A minibinder for a fungal methyltransferase-family protein

The target comes from Pezizomycotina fungi and is a protein containing the DNA binding domain of methylated-DNA-[protein]-cysteine S-methyltransferase.

Target sequence: MPRTDEAEWWFNAVYEAVREIPPGCVTSYGHIALLLGYPKRPRQVGVCLKHLPAEEGEDFFHSGNVPWQRVVNSKGMVSHRGPGSAERQAEALRAEGVEVQSDSMGEFYVDVARYGWFPDRLPSEVLEEDAEEEEEV

Starting binder, 71 residues: MSNKEELSELRRKLQRLHIRVQRELNKLEEIMEKGESDGSAMIKVLEKILKILEKKQVVLPKMIEILKKMQ

Folding the sequences together gives this model.
Amino acid sequence: MPRTDEAEWWFNAVYEAVREIPPGCVTSYGHIALLLGYPKRPRQVGVCLKHLPAEEGEDFFHSGNVPWQRVVNSKGMVSHRGPGSAERQAEALRAEGVEVQSDSMGEFYVDVARYGWFPDRLPSEVLEEDAEEEEEV
Amino acid sequence: MSNKEELSELRRKLQRLHIRVQRELNKLEEIMEKGESDGSAMIKVLEKILKILEKKQVVLPKMIEILKKMQ
Repeated sequence: MPRTDEAEWWFNAVYEAVREIPPGCVTSYGHIALLLGYPKRPRQVGVCLKHLPAEEGEDFFHSGNVPWQRVVNSKGMVSHRGPGSAERQAEALRAEGVEVQSDSMGEFYVDVARYGWFPDRLPSEVLEEDAEEEEEV
Repeated sequence: MSNKEELSELRRKLQRLHIRVQRELNKLEEIMEKGESDGSAMIKVLEKILKILEKKQVVLPKMIEILKKMQ
């Protein structure tokens, strides 16, 4: 199904923003939305991650090159994006050295105070703004 | 660097410029919602938006030139 130009822009923007999260860190759906200038769209970030293609396809962005595991909710809870996804996310985070706790109900949690990444601007944006400031001299 | 790679980098630059404009528009909305009469804050935001739009005007012709080369 073809996406609209606006929807395609949003999917690309989300995946590129997620690729900027440092390894060993997590951020929230809401913070990605905030970084992209649309703080009221955290659910639309979640939609993008739920639909992230598997690596085996022809898509440029896929589960092998977008660190989808680094996005949790604001309380550090791992979301259920499909069958077995929460367990795979916990395993992927643990492989990065992020501690993932589980409770008696089978939910997975990350300590956001310890592992959270919440910059005001994307790193790539900061680098561009620094270069612009040098040109203004 | 191939033409496709250069277009991809320019597209990402446009995307970041769009994000910066949207962020400034959010600041403008916040000022208006608070009912503040601080015109200097609004002017500062508008001037930054104008500067960002000038950068978009530089990027678009570069993309057009590359697309012409690929024909």

The target's site has a largely nonpolar middle, formed by Trp9, Ala13, Leu36 and Tyr38. It also takes in Glu16, a loop carrying Phe60 and Phe61, and an acidic helix bearing Glu125, Glu128, Glu129, Glu132 and Glu136. The binder's first helix makes most of the contacts, while lysines on its second reach the acidic helix.

All structures and binding changes here come from a computational model that judges predicted interfaces, so nothing is measured. Each mutant is built on, and compared with, the best binder so far, which we call the working design.

Suppose Q15H and N26H are present. Does the binder become a poorer partner for the target?

Prediction: Yes, a far poorer one. In the starting binder, Gln15 rests against target Trp9 and Ala13 and hydrogen-bonds to the Ala13 backbone, while binder Asn26 bonds to the backbone of target Gly37. Rigid histidine rings may be unable to reproduce these amide bonds, but the mutant cannot be placed reliably, and neither mutation can be singled out. We keep the starting design.

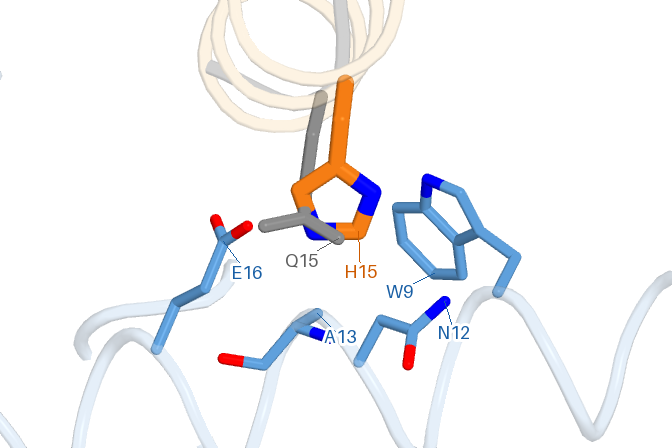
Q15H near target Trp9, Asn12, Ala13 and Glu16, with the old side chain gray, the new one orange and target residues blue. Throughout, dashed lines are the polar contacts of just the one model drawn; the text follows the consensus of the predictions, so the two can differ.

How does binding shift if the binder takes on K13H and H18Q?

Prediction: It probably strengthens. Binder Lys13 only grazes target Glu128, whereas His13 lies against it and forms a hydrogen bond. Binder Gln18 stays on target Trp9 but lacks the old histidine's bond to Tyr38. Elsewhere, binder Ile19 gains contact with Trp9 and binder Gln15 loses its backbone bond. The new contacts may outweigh the losses, and both mutations enter the working design.

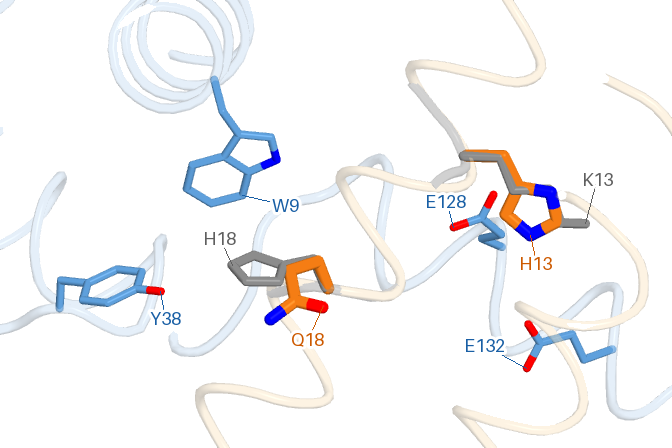
H18Q and K13H with target Trp9, Tyr38, Glu128 and Glu132.

If L17R and K51R go into the binder, is the complex more or less stable?

Prediction: Much less stable. Binder Leu17 only brushes target Glu132, and Lys51, on the binder's second helix, has no lasting contact at this stage. Arginines look like natural partners for an acidic helix, yet no trustworthy bound arrangement emerges. The contacts do not explain this, and we drop the pair.

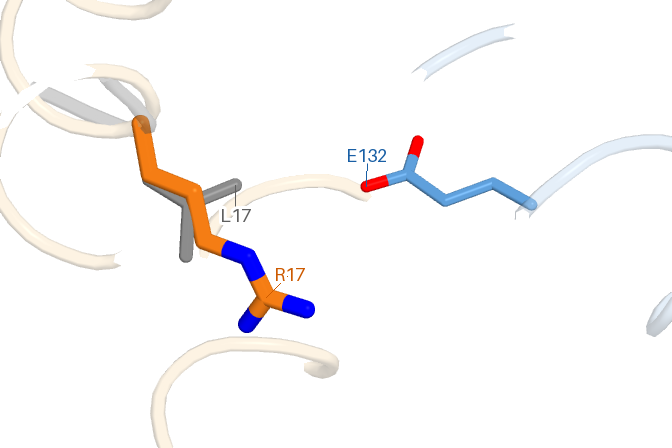
L17R with target Glu132.

Is the Q15I mutant a gain, a loss or neutral for binding?

Prediction: A gain. The binder shifts, and its position 15 moves from target Trp9 and Ala13 to Asn12, Glu16 and Phe61. Binder Arg11 and Arg12 pick up target Phe60 and Arg19 respectively, the latter bringing like charges close, while binder His13 and Arg16 lose some packing on the acidic helix. With the glutamine's backbone bond already gone, a compact nonpolar side chain plausibly suits this spot better. We carry Q15I forward.

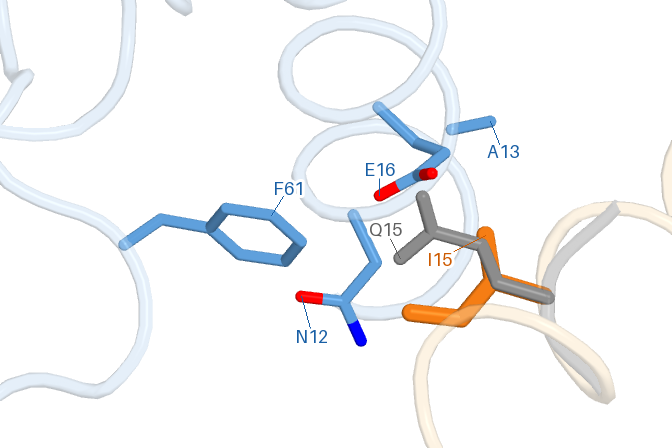
Q15I with target Asn12, Ala13, Glu16 and Phe61, the old binder overlaid on the new pose.

Suppose the binder carries I19V and K55Y. Does it bind more poorly?

Prediction: Yes, much more poorly. Binder Ile19 sits against target Ala13 and Leu36, and binder Lys55 forms salt bridges from the second helix to Glu128 and Glu132. Valine shortens the nonpolar side chain and tyrosine removes the charge. Either could matter, but the mutant has no dependable placement to inspect. The working design stands.

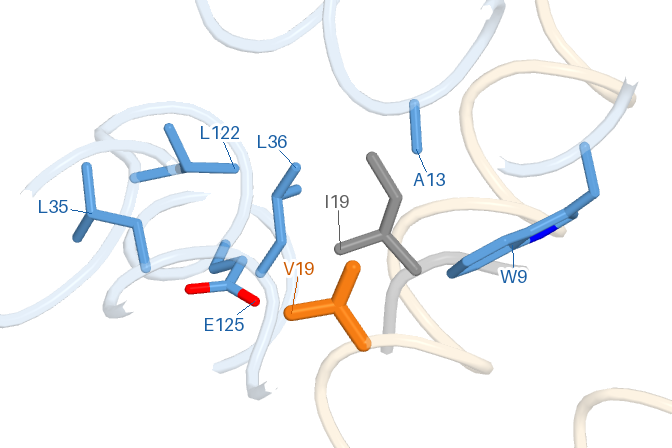
I19V among target Trp9, Ala13, Leu35, Leu36, Leu122 and Glu125.

What happens to binding with I15H and Q18F?

Prediction: It likely weakens sharply. Binder Ile15 touches target Asn12, Glu16 and Phe61, and binder Gln18 leans on Trp9. With rings at both positions, the model finds no convincing complex. Crowding on neighbouring helical turns is one possible reason. Neither mutation is kept.

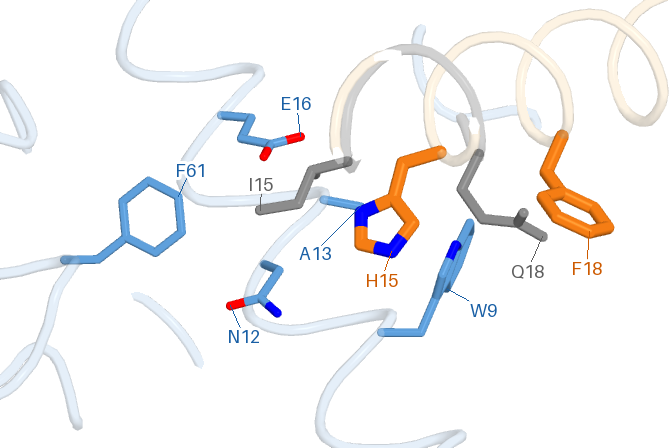
I15H and Q18F with target Trp9, Asn12, Ala13, Glu16 and Phe61.

If S8N, R11E, R23N and N26S go in together, does the complex gain or lose stability?

Prediction: It loses a great deal. In the working design, Ser8 and Arg11 meet target Phe60. Binder Arg23 bonds to the backbone of target Leu35, touches Leu36 and pairs with Glu125, while binder Asn26 bonds to the Gly37 backbone. The mutant's position is uncertain, but shorter side chains at 23 and 26 may fall short of those partners, and R11E puts an acid near target Glu16. We discard the set.

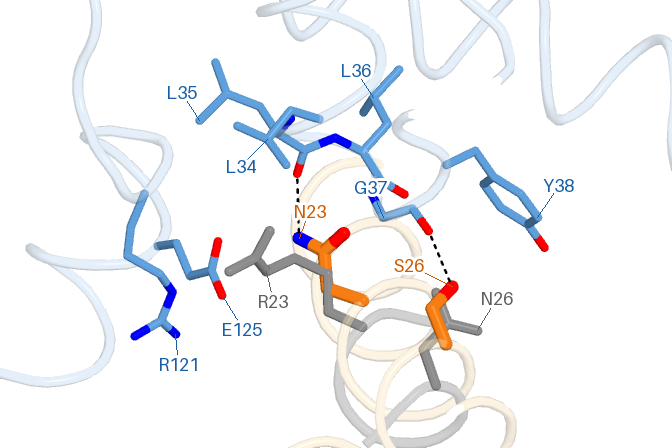
R23N and N26S with target Leu35, Leu36, Gly37, Tyr38 and Glu125.

Gain, loss or neutral: which describes binding with R23Y and K48Y?

Prediction: A large loss. Binder Lys48 scarcely reaches target Glu129, but binder Arg23 links the Leu35 backbone with Glu125. Tyrosine cannot form that salt bridge, and together the mutations strip positive charge from beside the acidic helix. That may be why no reliable complex appears. We keep neither.

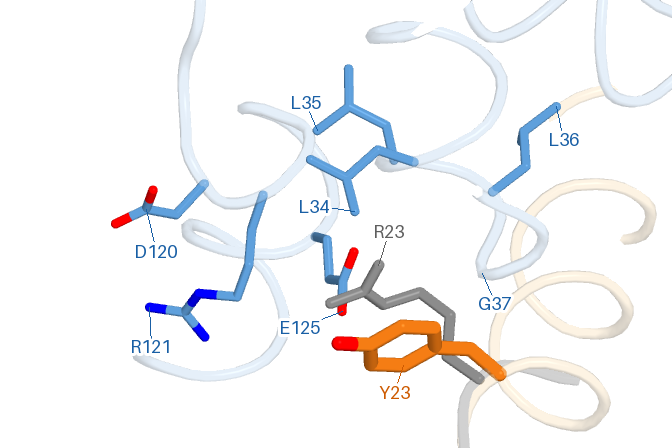
R23Y with target Leu35, Leu36, Gly37 and Glu125, the mutant overlaid on the earlier design's pose.

Suppose I15Y is the only mutation. Is the result a poorer binder?

Prediction: Yes, a much poorer one. The binder's isoleucine fits among target Asn12, Glu16 and Phe61, whereas the tyrosine mutant cannot be placed with confidence. Both mutants with histidine here also fare badly, which suggests that this spot accommodates rings poorly. Ile15 stays.

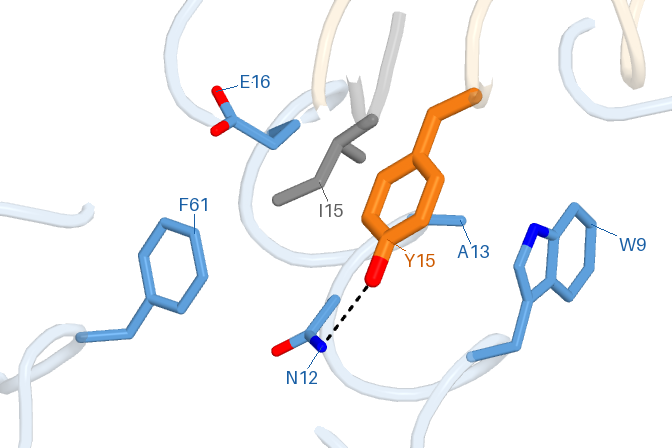
I15Y with target Trp9, Asn12, Ala13, Glu16 and Phe61.

How does binding respond to S8D and S40E?

Prediction: It probably strengthens. Binder Asp8 lies against target Phe60, as the serine does, and position 40 on the binder's second helix has no stable target contact before or after. The contacts leave the improvement unexplained, and we cannot credit either mutation alone. Both join the working design.

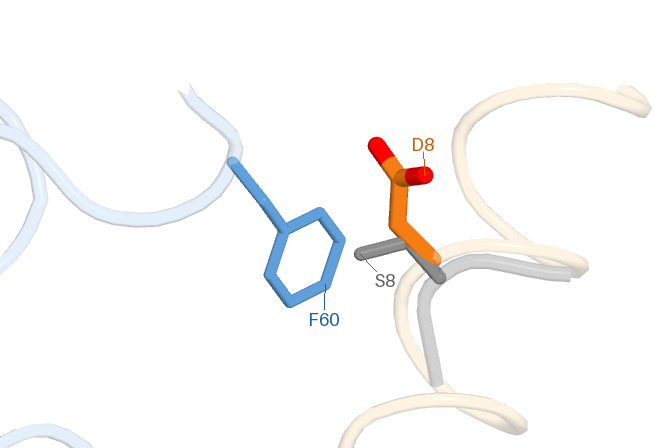
S8D with target Phe60.

If Q18K goes into the binder, is the complex more or less stable?

Prediction: About equally stable. Glutamine and lysine both rest on target Trp9. Each has methylene groups that can lie against an aromatic ring, which may make them interchangeable here. The working design retains Gln18.

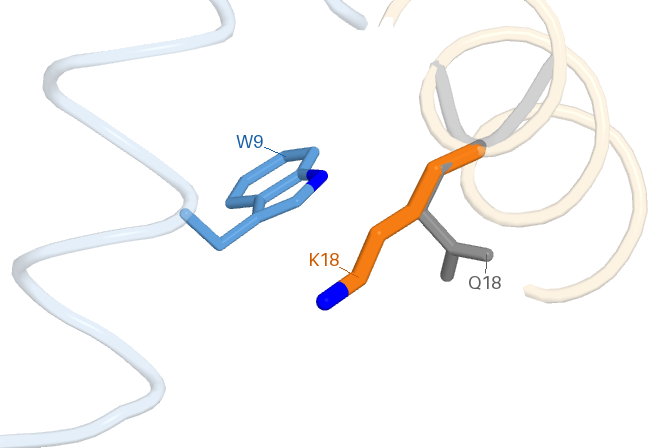
Q18K with target Trp9.

Would you label D8L with K48G a gain, a loss or neutral for binding?

Prediction: A large loss. Binder Leu8 still touches target Phe60, but Gly48 gives up the salt bridge that binder Lys48 now makes with target Glu129. Glycine may also loosen the second helix. Contacts rearrange elsewhere: binder Arg12 and Arg16 gain salt bridges to target Glu16 and Glu20, while binder Arg11 leaves Phe60 and binder His13 loses its bond to Glu128. New salt bridges alone do not guarantee a better design, and we drop the pair.

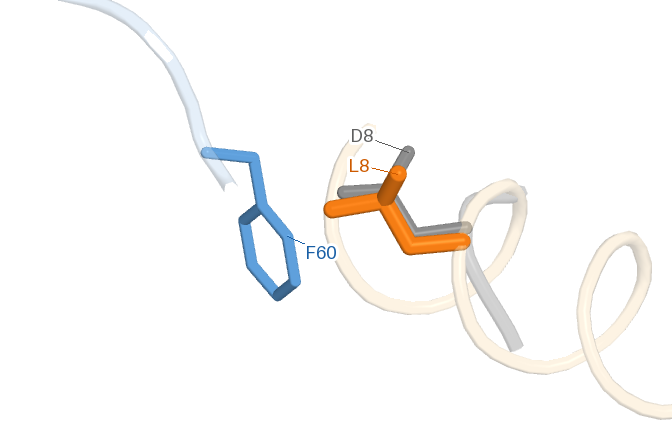
D8L with target Phe60, the old binder overlaid on the new pose.

Suppose we introduce I19V and R20M. Does binding suffer?

Prediction: Yes, it does. Binder Val19 preserves the contacts with target Ala13 and Leu36. Binder Arg20 forms salt bridges with target Glu128, Glu129 and Glu132, whereas methionine merely lies against Glu125 and Glu128. Lost charge pairing is the likelier cause, although packing also shifts around target Gly37 and Tyr38, and valine may contribute. Neither mutation is adopted.

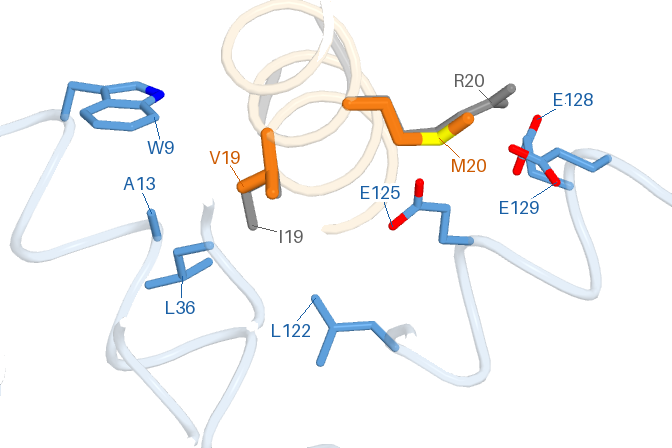
R20M and I19V with target Ala13, Leu36, Glu125, Glu128 and Glu129.

How does binding shift if the binder takes on D8E?

Prediction: It likely weakens a great deal. The charge is unchanged, yet binder Glu8 loses the aspartate's contact with target Phe60, and binder Arg11 and Arg12 come away from that ring too. New packing on target Ala13, Gly37 and Glu128 does not compensate. The longer side chain seems to unseat this end of the helix, so Asp8 stays.

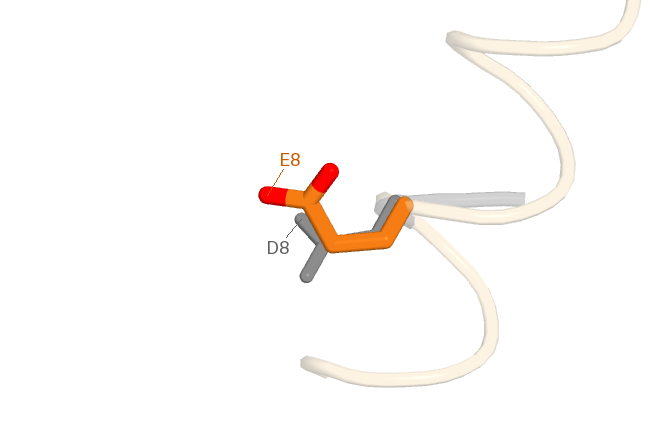
D8E, with the old binder overlaid on the new pose and no target residue near enough to draw.

With R20H in the binder, is the complex more or less stable?

Prediction: About as stable as before. The arginine's salt bridges disappear, but binder His20 nestles against target Ser124 and Glu125, hydrogen-bonding to the serine and to the glutamate's backbone. These bonds, which methionine does not make, may offset the lost charge pairing. We keep Arg20.

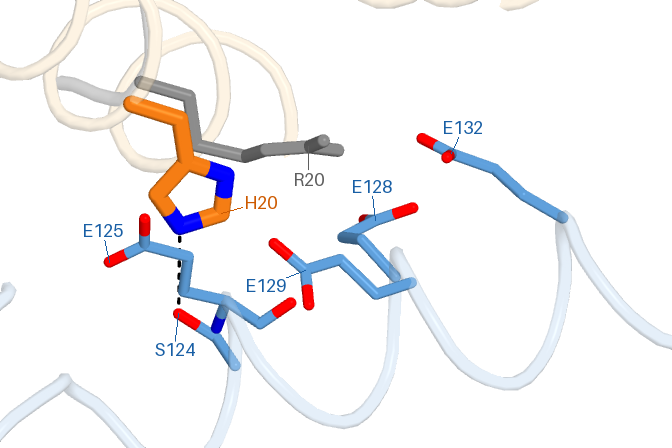
R20H with target Ser124, Glu125, Glu128, Glu129 and Glu132.

Does R12E count as a gain, a loss or neutral for binding?

Prediction: A loss. Binder Arg12 touches target Glu16, Arg19 and Phe60, despite sharing a charge with Arg19. Glutamate turns that repulsion into a salt bridge, but now sits close to the equally negative Glu16. On this acidic site, suiting Glu16 appears to matter more. The working design is unchanged.

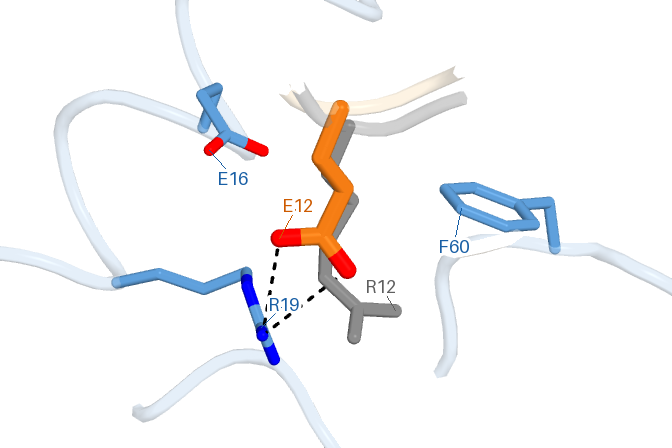
R12E with target Glu16, Arg19 and Phe60.

Suppose R12K, L14D, Q18K and L53K are all present. Is this a poorer binder?

Prediction: No, a better one. Binder Lys12 stays on target Glu16 while leaving Phe60 and the like-charged Arg19. Binder Lys18 keeps target Trp9 and adds a salt bridge to Glu6, although Q18K alone is neutral. Binder positions 14 and 53 have no lasting target contact in either form. Meanwhile, binder Arg11 pairs with Glu16, binder Ile15 trades Glu16 and Phe61 for Trp9, and binder Asp8 leaves Phe60. Better charge matching may explain the result, but the credit belongs to the whole set, which we keep.

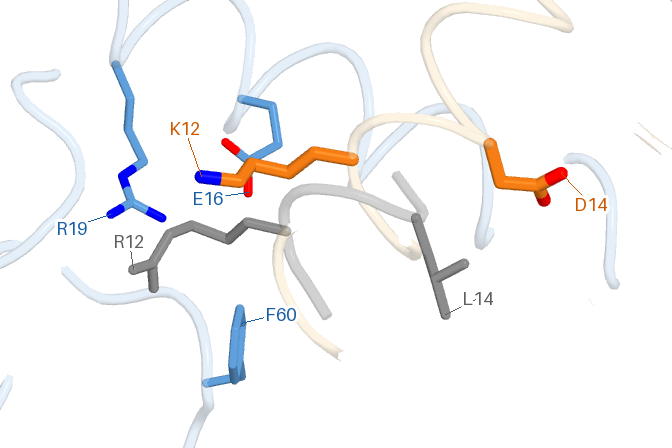
R12K and L14D with target Glu16, Arg19 and Phe60.

This mutant is the best design overall. It differs from the start by S8D, R12K, K13H, L14D, Q15I, H18K, S40E and L53K, and it is predicted to bind far better, with a confidently modelled interface.

Final sequence: MSNKEELDELRKHDIRLKIRVQRELNKLEEIMEKGESDGEAMIKVLEKILKIKEKKQVVLPKMIEILKKMQ

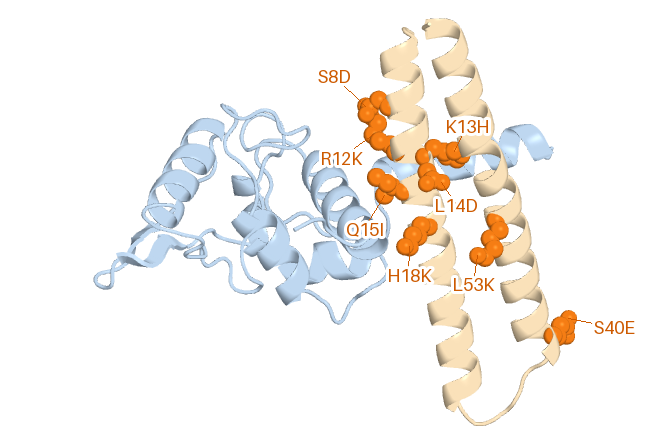
The whole final complex, with the target pale blue, the binder pale orange and side chains that differ from the start as orange spheres.

So what does this target want from a binder? The predictions favor a helix with branched nonpolar side chains at its centre, where Ile15 and Ile19 cover target Trp9, Asn12, Ala13 and Leu36. Beside them, binder position 18 accepts glutamine or lysine against Trp9, with lysine able to reach Glu6. Further along, binder Gln22, Arg23 and Asn26 supply hydrogen bonds to target Tyr38 and the backbones of Leu35 and Gly37.

Around that centre, the predictions favor positive charges and hydrogen-bond donors. Binder Arg11 and Lys12 face target Glu16, while binder His13, Arg16, Arg20, Arg23, Lys51 and Lys55 meet the acidic helix. Histidine serves about as well as arginine at 20. At binder position 8, aspartate fares much better than glutamate, although its contact with target Phe60 is absent from the final complex.

The clearest things to avoid in the binder are tyrosine at 15 and glutamate at 8 or 12, each predicted to weaken binding on its own. Combined mutations argue less directly against histidine at 15, valine at 19, methionine at 20, and removing the positive charge at 11, 23, 48 or 55. Extra arginine is no general remedy, as L17R with K51R shows: the predictions favor charge at particular positions where it meets a partner on the target.